The starting design is a nanobody modelled against the helices of PTS lactose/cellobiose transporter subunit IIA, from an unclassified Faecalibacterium, with all three CDR loops touching the target.

Target sequence: MTEEMESILCELISAAGAARSSYIGAIQAAKTGQGDPAALMAEGDKYFEQAHDFHHDLLTKEGEGESQPVTLFAVHVEDQMMCAETFRILAQEFIDLYQSRDKK

Starting nanobody: QVQLVESGGGLVQAGGSLRLSCAASGSIANANGAGWYRQAPGKQRELVAAIDSEGFTYYADSVKGRFTISRDNAKNTVYLQMNSLKPGDTAVYYCNLIIFGGGERHNYWGQGTQVTVSS

Predicted starting complex, target first:
Amino acid sequence: MTEEMESILCELISAAGAARSSYIGAIQAAKTGQGDPAALMAEGDKYFEQAHDFHHDLLTKEGEGESQPVTLFAVHVEDQMMCAETFRILAQEFIDLYQSRDKK
Amino acid sequence: QVQLVESGGGLVQAGGSLRLSCAASGSIANANGAGWYRQAPGKQRELVAAIDSEGFTYYADSVKGRFTISRDNAKNTVYLQMNSLKPGDTAVYYCNLIIFGGGERHNYWGQGTQVTVSS
Repeated sequence: MTEEMESILCELISAAGAARSSYIGAIQAAKTGQGDPAALMAEGDKYFEQAHDFHHDLLTKEGEGESQPVTLFAVHVEDQMMCAETFRILAQEFIDLYQSRDKK
Repeated sequence: QVQLVESGGGLVQAGGSLRLSCAASGSIANANGAGWYRQAPGKQRELVAAIDSEGFTYYADSVKGRFTISRDNAKNTVYLQMNSLKPGDTAVYYCNLIIFGGGERHNYWGQGTQVTVSS
């Protein structure tokens, strides 16, 4: 794995983690009634977009013929991307659920 | 806005140990990533070790098994324990924090601390 690809992976995992934290924060805001769930979802989307941009850079470099062994670091980074996407979907469902309970 | 101050560098004989510290002026509990980079004269800066917000660690192959990164949120400090030092570890070591806030990515760097390993 090249040094540039290692740096991209560090940026990617950091951005994915930030997105996930924002989505979890949105759930907590909806649960407690403190904060703005929609603003936290939007903030998470900005971080997820950055993670996606880093992921695209990584795929571009791999497509340029830089064959690399699969490492635990790379697998962990991909797992964090999937976790962020999952929390994006579930956070919206939890927000809708909490808000439907408050309308009664 | 976040200031990083590295310490713990110096001159050490091969086989020796050093512990680098990176003290942050604000809370690192919100840092999404932390890392140590190094740059030897005439070489590109390279990632040495990284730790994410969940505690997952990454190490460059050249230091794996010898270096340990850690973070202490209570002290707002990131550490690099360097054991079994080799002359090839001679470099300026830089601390890095990645903090996301307000929809923006912020990278903070320290001034660097010199590590010199003599044979």

Residues are numbered sequentially along each chain, not by an antibody scheme. In CDR1, Asn32 rests on target Ser14 and Ala18. In CDR2, Asp52 hydrogen-bonds to target His76, Glu54 forms a salt bridge with target Arg20, and Phe56 and Tyr58 lie against target Phe73. In CDR3, Phe100 covers target Ser14, Ala15, Ala18 and Tyr47, the backbone of glycines 101 to 103 hydrogen-bonds to that tyrosine, and Arg105 pairs with target Glu11.

The structures are computed, and every effect on binding is a judgement from a model's assessment of the interface, not a measurement. Each design mutates the parent, meaning the best nanobody so far.

The first design combines Glu54Gln, Tyr58Lys and Arg105Lys, and is expected to reduce affinity sharply. No reliable pose emerges. Glutamine lacks the charge that paired with target Arg20, and lysine replaces a ring that packed on target Phe73 and hydrogen-bonded to Glu6. Either loss, or the shorter side chain facing target Glu11, could contribute.

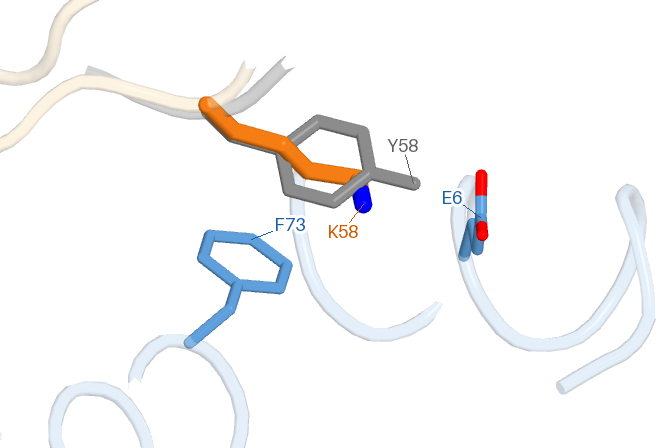
Tyr58Lys beside target Glu6 and Phe73, with the old side chain gray, the new one orange and target residues blue. Only one of the repeated predictions is pictured each time, with dashes for its possible hydrogen bonds; the text follows the consensus of the predictions, so the two can differ.

With Asn30Asp, Glu54Asp and Gly101Ala, the predicted effect is positive. Asp54 keeps the salt bridge to target Arg20, Ala101 keeps the backbone bond to target Tyr47, and position 30 still has no steady partner. The nanobody's Gly103 gains a backbone bond to target Gln50. Less flexible residues may steady the loops, though no single mutation can be credited. This becomes the parent.

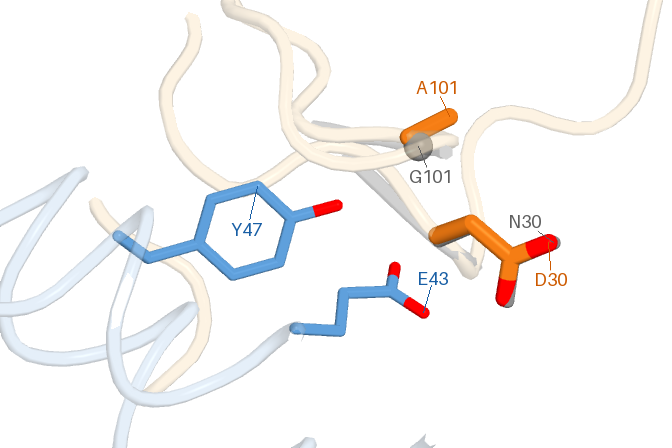
Gly101Ala and Asn30Asp, with target Glu43 and Tyr47.

Phe100Gln on its own has a strongly negative predicted effect. The ring covered target Ser14, Ala15, Ala18 and Tyr47, and without it the model cannot place the nanobody with confidence. In this parent, a smaller polar side chain probably leaves that patch underfilled.

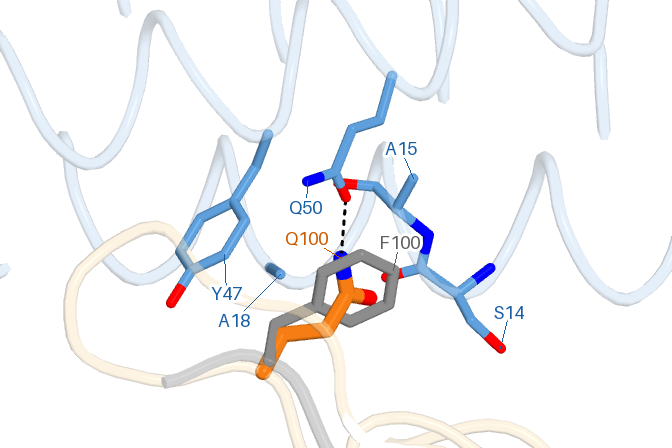
Phe100Gln with target Ser14, Ala15, Ala18, Tyr47 and Gln50.

Together, Asn32Ser, Phe100Gln and Asn107Lys are expected to reduce affinity. Gln100 retains only target Ala18 and Tyr47, and Ser32 hydrogen-bonds to target Ser14 but gives up Ala18. Lys107 turns a glancing contact with target Glu11 into a salt bridge, while the nanobody's Arg105 shifts toward target Ser14 and Ala15. These gains apparently fall short of replacing the lost packing.

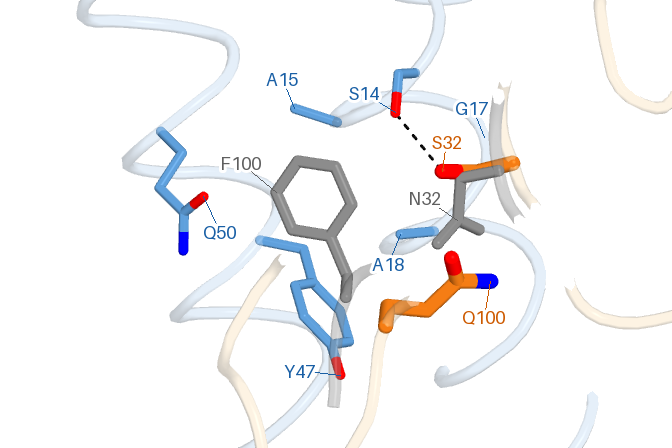
Phe100Gln and Asn32Ser near target Ser14, Ala15, Ala18 and Tyr47.

For Gly103Ala, the predicted effect is negative. Alanine adds packing on target Lys46 and keeps the backbone bond to Tyr47, but the bond to target Gln50 disappears. Glycine can adopt backbone angles that other residues find costly, and this turn may depend on that freedom.

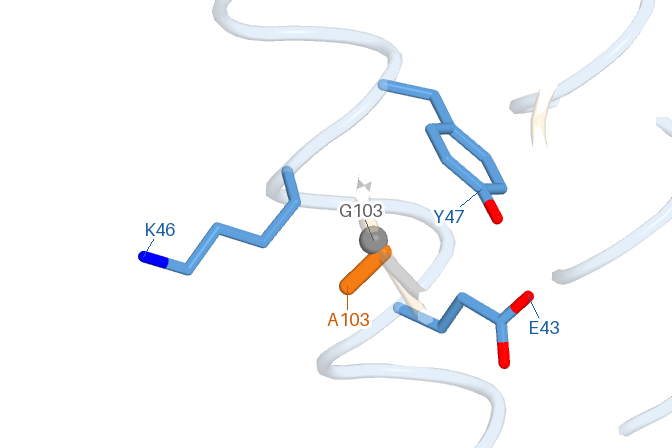
Gly103Ala among target Glu43, Lys46 and Tyr47.

Combining Asp30Asn, Asn32Ser and Phe100Gln is expected to reduce affinity greatly. The placement becomes uncertain, as it did with Phe100Gln alone. The two CDR1 changes do not appear to make up for the ring's packing on target Ser14, Ala15, Ala18 and Tyr47.

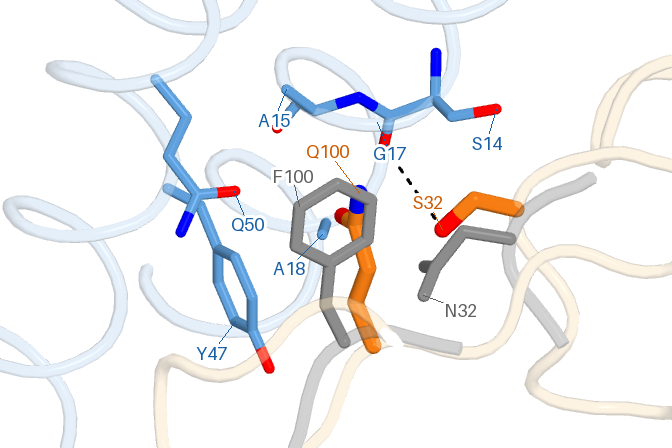
Phe100Gln and Asn32Ser beside target Ser14, Gly17, Ala18 and Tyr47.

Thr57Pro, Phe100Gln and Asn107Lys leave predicted affinity about the same. Gln100 again covers less than the ring, while Lys107 pairs with target Glu11 and the nanobody's Arg105 hydrogen-bonds to target Ser14. Position 57 has no steady contact before or after. Losses and gains may balance, which suggests that Phe100 is replaceable in the right company. The parent stays.

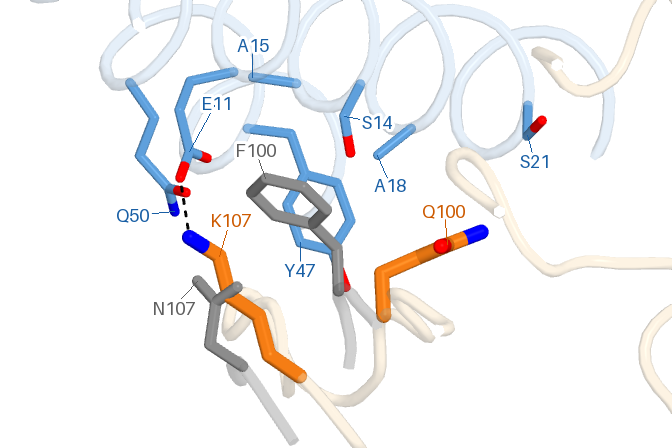
Phe100Gln and Asn107Lys with target Glu11, Ser14, Ala18 and Tyr47.

Gly33Leu, Tyr58His and Phe100Gln are expected to enhance affinity. Gly33 only grazed target Ser14, whereas leucine packs on target Cys10 and Ile13, a nonpolar patch that suits it. His58 preserves the tyrosine's contacts with target Glu6 and Phe73, and the nanobody's Asp54 gains a hydrogen bond to target Gln80. Gln100 holds target Ala18 and Tyr47, while the nanobody's Arg105 now lies across much of the surface the ring once covered. The leucine is a plausible source of the gain, but is not tested alone. All three mutations pass into the new parent.

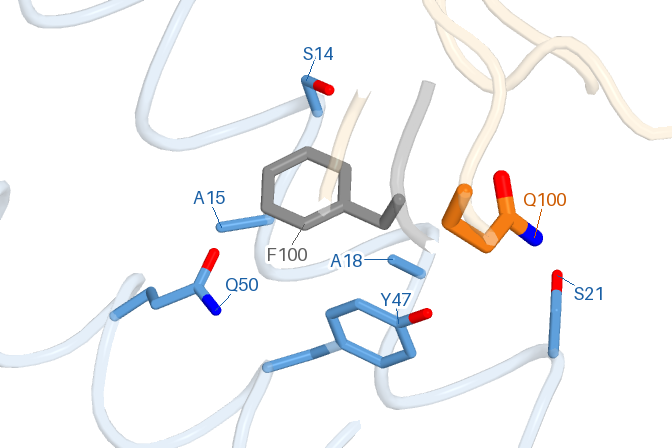
Phe100Gln facing target Ser14, Ala15, Ala18, Ser21, Tyr47 and Gln50.

The predicted effect of Leu33His, Gly103Ser and Arg105Gln is strongly negative, with no convincing pose. Histidine brings polarity to target Cys10 and Ile13, and serine restricts the glycine turn. Glutamine lacks the charge and length with which arginine paired with target Glu11 and hydrogen-bonded to Ser14 and Gln50. Any of these could be responsible.

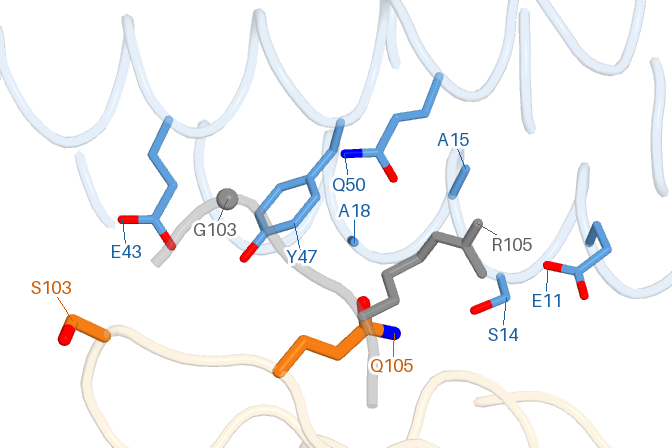
Arg105Gln and Gly103Ser laid onto the earlier design's pose, with target Glu11, Ser14, Tyr47 and Gln50.

Asn32Tyr, Phe56Tyr and Glu104Arg are expected to reduce affinity substantially. The model finds no dependable arrangement. Asn32 sat against target Gly17 and hydrogen-bonded to Ser21, where a large ring may not fit. The other mutations add a hydroxyl near target Leu72, Phe73 and His76 and reverse a charge in CDR3, and their shares cannot be separated.

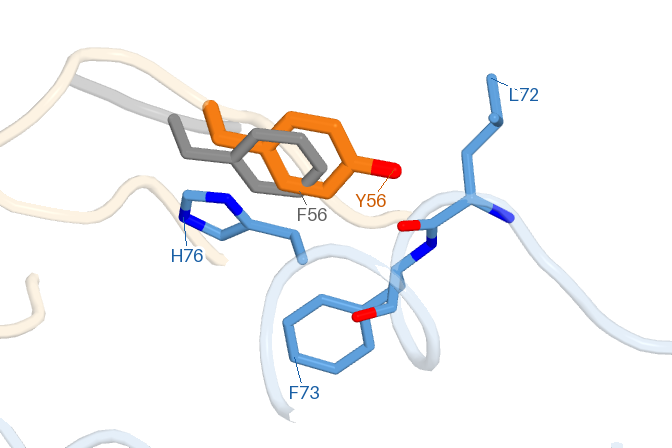
Phe56Tyr against target Leu72, Phe73 and His76.

For Phe56Leu, Gly103Ala and Arg105Ser, the predicted effect is very negative and the pose is unresolved. Leucine removes the flat ring lying on target Leu72, Phe73 and His76, and serine is too short to span arginine's contacts from target Glu11 to Gln50. Gly103Ala was already unfavorable alone in an earlier parent.

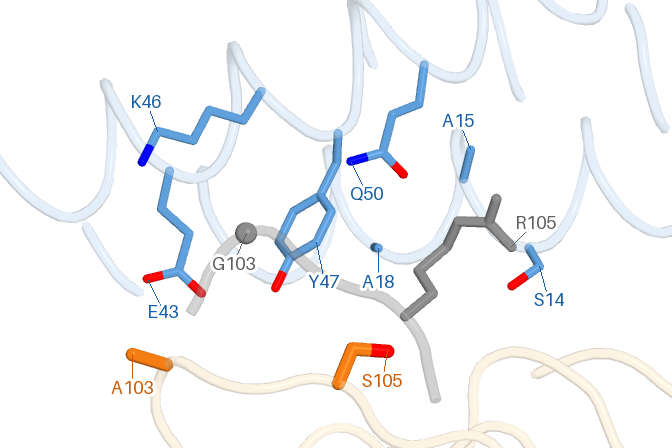
Arg105Ser and Gly103Ala laid onto the earlier design's pose, with target Ser14, Ala15, Lys46, Tyr47 and Gln50.

A design carrying Asp52Leu, His58Tyr and Ala101Leu is expected to reduce affinity markedly. It has no trustworthy pose. Leucine cannot make the aspartate's hydrogen bond to target His76, and extra bulk at 101 may disturb the backbone beside target Tyr47. Tyr58 was accommodated in earlier parents, so it seems the less likely cause.

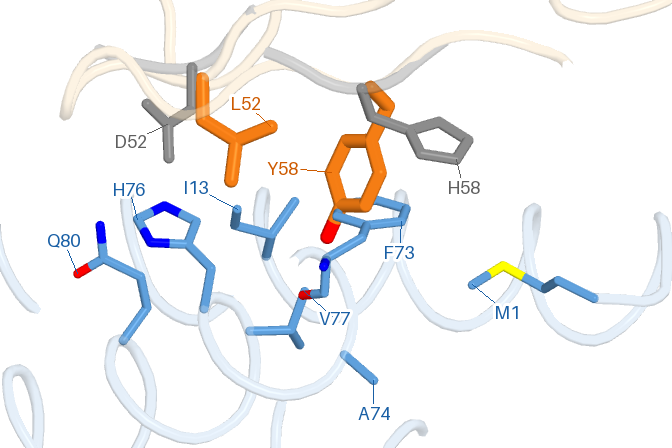
His58Tyr and Asp52Leu laid onto the earlier design's pose, with target Ile13, Phe73, His76 and Gln80.

Asn32Ser alone is expected to enhance affinity. Asparagine touched target Gly17 and hydrogen-bonded to Ser21, whereas serine packs on target Ser14 and hydrogen-bonds there instead. The shorter side chain probably fits this close approach to the helix better. Its earlier appearances were in poorer designs with other mutations and a different parent, so they revealed little about serine itself. It is carried forward.

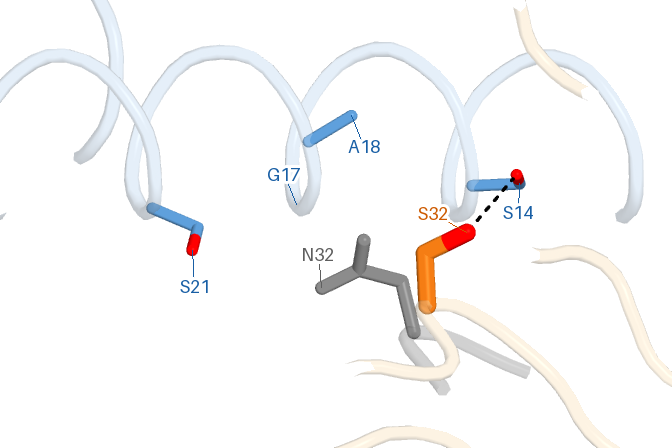
Asn32Ser along target Ser14, Gly17, Ala18 and Ser21.

When Asp54Ser, Phe56Tyr and His58Ile come together, the predicted effect is negative. Ser54 hydrogen-bonds to target His76 but gives up the Arg20 salt bridge and the Gln80 bond. Tyr56 bonds to the backbone of target Phe73 but leaves Leu72, and Ile58 keeps Phe73 while losing target Glu6. The new bonds seem a poor exchange for the charged partners lost.

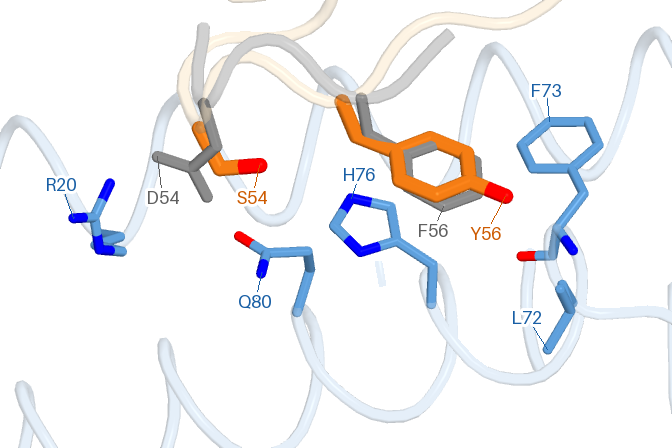
Phe56Tyr and Asp54Ser with target Arg20, Leu72, Phe73, His76 and Gln80.

Ser32Ile, Phe56Leu and Ala101Val are expected to reduce affinity severely, and no clear binding mode remains. Isoleucine cannot reproduce serine's side-chain hydrogen bonding at target Ser14, and leucine again removes the ring beside target Phe73. Branched valine may also constrain the backbone next to target Tyr47.

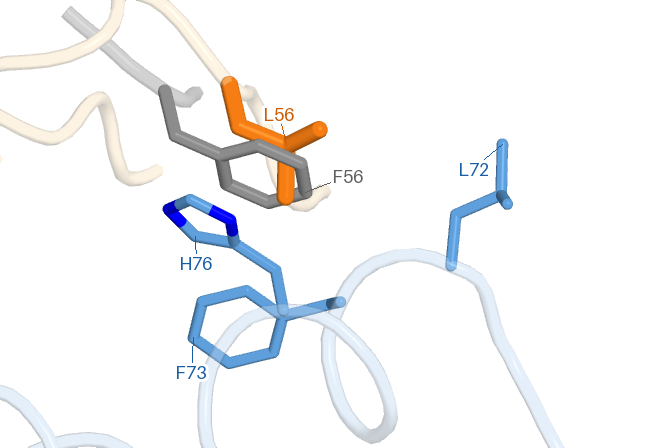
Phe56Leu beside target Leu72, Phe73 and His76.

With Asp52Leu, Ile98Ser and Gly103Arg, the predicted effect is heavily negative. The model does not settle on a complex. The parent relied on Asp52 to bond to target His76 and on Ile98 to pack on target Ser14. Arginine at 103 could both strain the turn and bring positive charge near target Lys46.

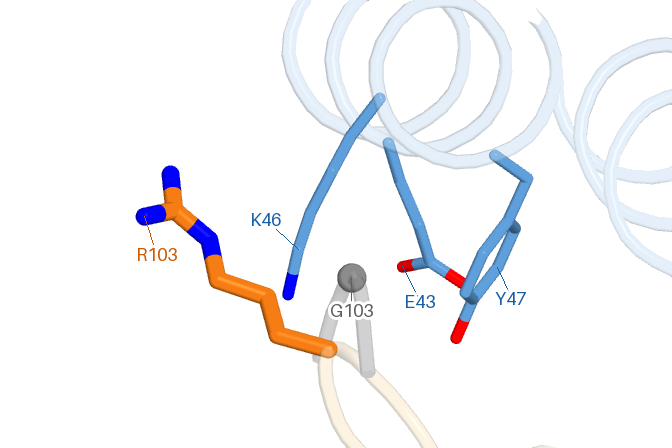
Gly103Arg near target Glu43, Lys46 and Tyr47.

Asp30Asn makes essentially no difference to predicted affinity. Aspartate had no steady partner, and asparagine only brushes target Ser21. This peripheral position seems indifferent to the charge, hinting that Asn30Asp contributed little earlier. The parent keeps Asp30.

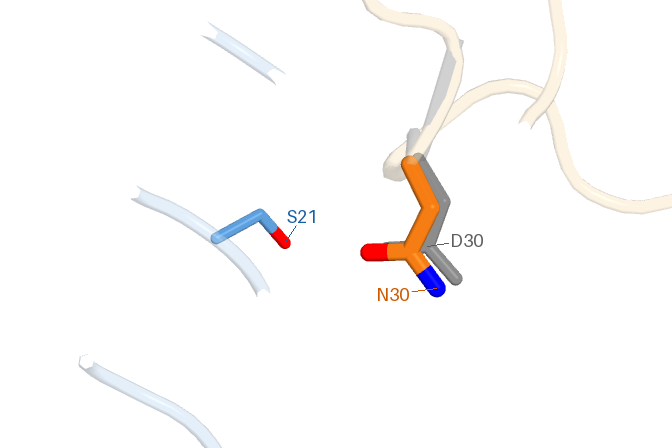
Asp30Asn next to target Ser21.

The combination of Ser32Tyr, Leu33Met and Gly103Phe is expected to reduce affinity steeply. Its pose is indeterminate. Large rings replace two small residues that hydrogen-bonded to target Ser14 and to target Tyr47 and Gln50, so crowding is a reasonable guess. Methionine is a milder change against target Cys10 and Ile13, but its own effect is unknown.

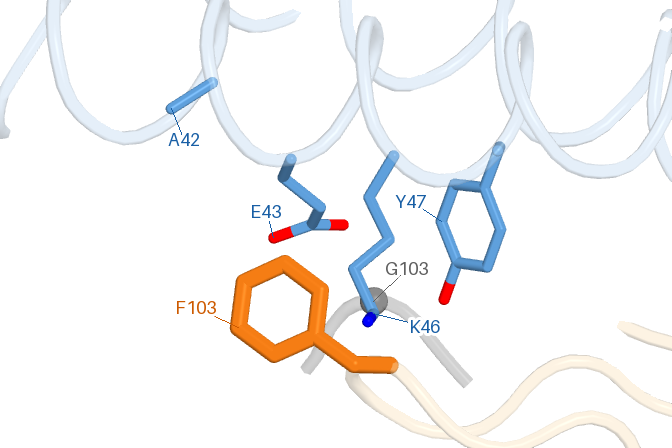
Gly103Phe with target Ala42, Glu43, Lys46 and Tyr47.

Phe56Leu, Gly102Thr and Gly103Tyr have a strongly negative predicted effect, and yield no credible placement. The two glycines offered their backbone to target Glu43, Tyr47 and Gln50, and side chains may prevent that approach. Losing the ring against target Phe73 could add to the cost.

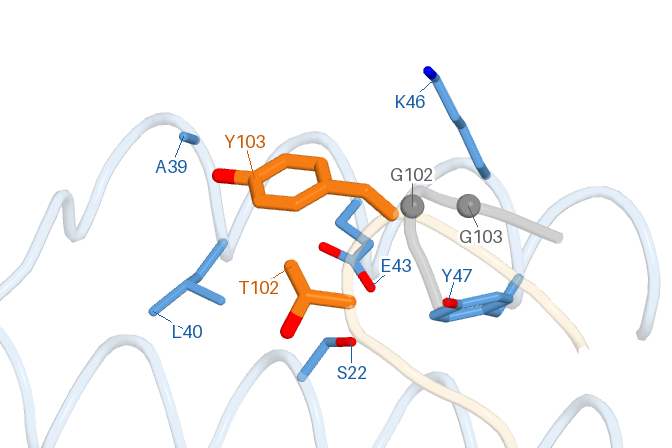
Gly103Tyr and Gly102Thr laid onto the earlier design's pose, with target Glu43, Lys46 and Tyr47.

The best design overall is the parent that acquired Asn32Ser alone. Relative to the start it carries Asn30Asp, Asn32Ser, Gly33Leu, Glu54Asp, Tyr58His, Phe100Gln and Gly101Ala. It is expected to enhance affinity greatly, and its interface is modelled with confidence.

Final nanobody: QVQLVESGGGLVQAGGSLRLSCAASGSIADASLAGWYRQAPGKQRELVAAIDSDGFTHYADSVKGRFTISRDNAKNTVYLQMNSLKPGDTAVYYCNLIIQAGGERHNYWGQGTQVTVSS

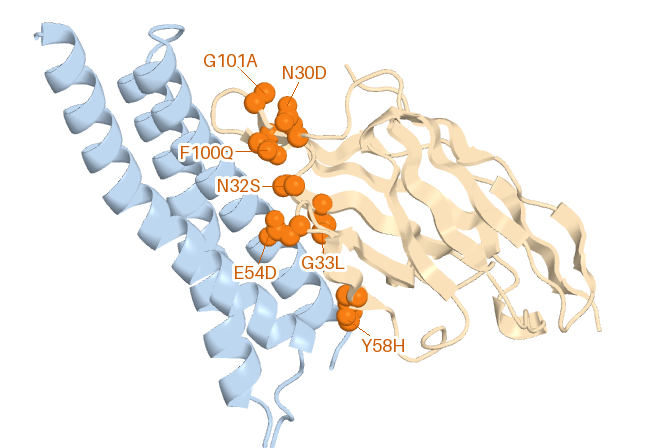
The whole final complex, with the target pale blue, the nanobody pale orange and side chains that differ from the start as orange spheres.

For this target, the predictions favor a small hydrogen-bonding residue at nanobody position 32, facing target Ser14, and leucine at 33, covering target Cys10 and Ile13. In CDR2 they favor aspartates at 52 and 54 for target His76 and Arg20, phenylalanine at 56 against target Leu72, Phe73 and His76, and a hydrogen-bonding ring at 58 for target Glu6 and Phe73.

In CDR3 they favor alanine at 101 and glycines at 102 and 103, presenting backbone to target Glu43, Tyr47 and Gln50, with arginine at 105 reaching target Glu11. Glutamine serves at 100 only alongside other changes that appear to compensate for the missing ring.

The predictions argue against any side chain at 103, bulk at 32 or 101, leucine at 52 or 56, and loss of the charges at 54 and 105. Of these warnings, only the one about 103 is backed by a mutation tested alone, and the rest are inferred from combinations.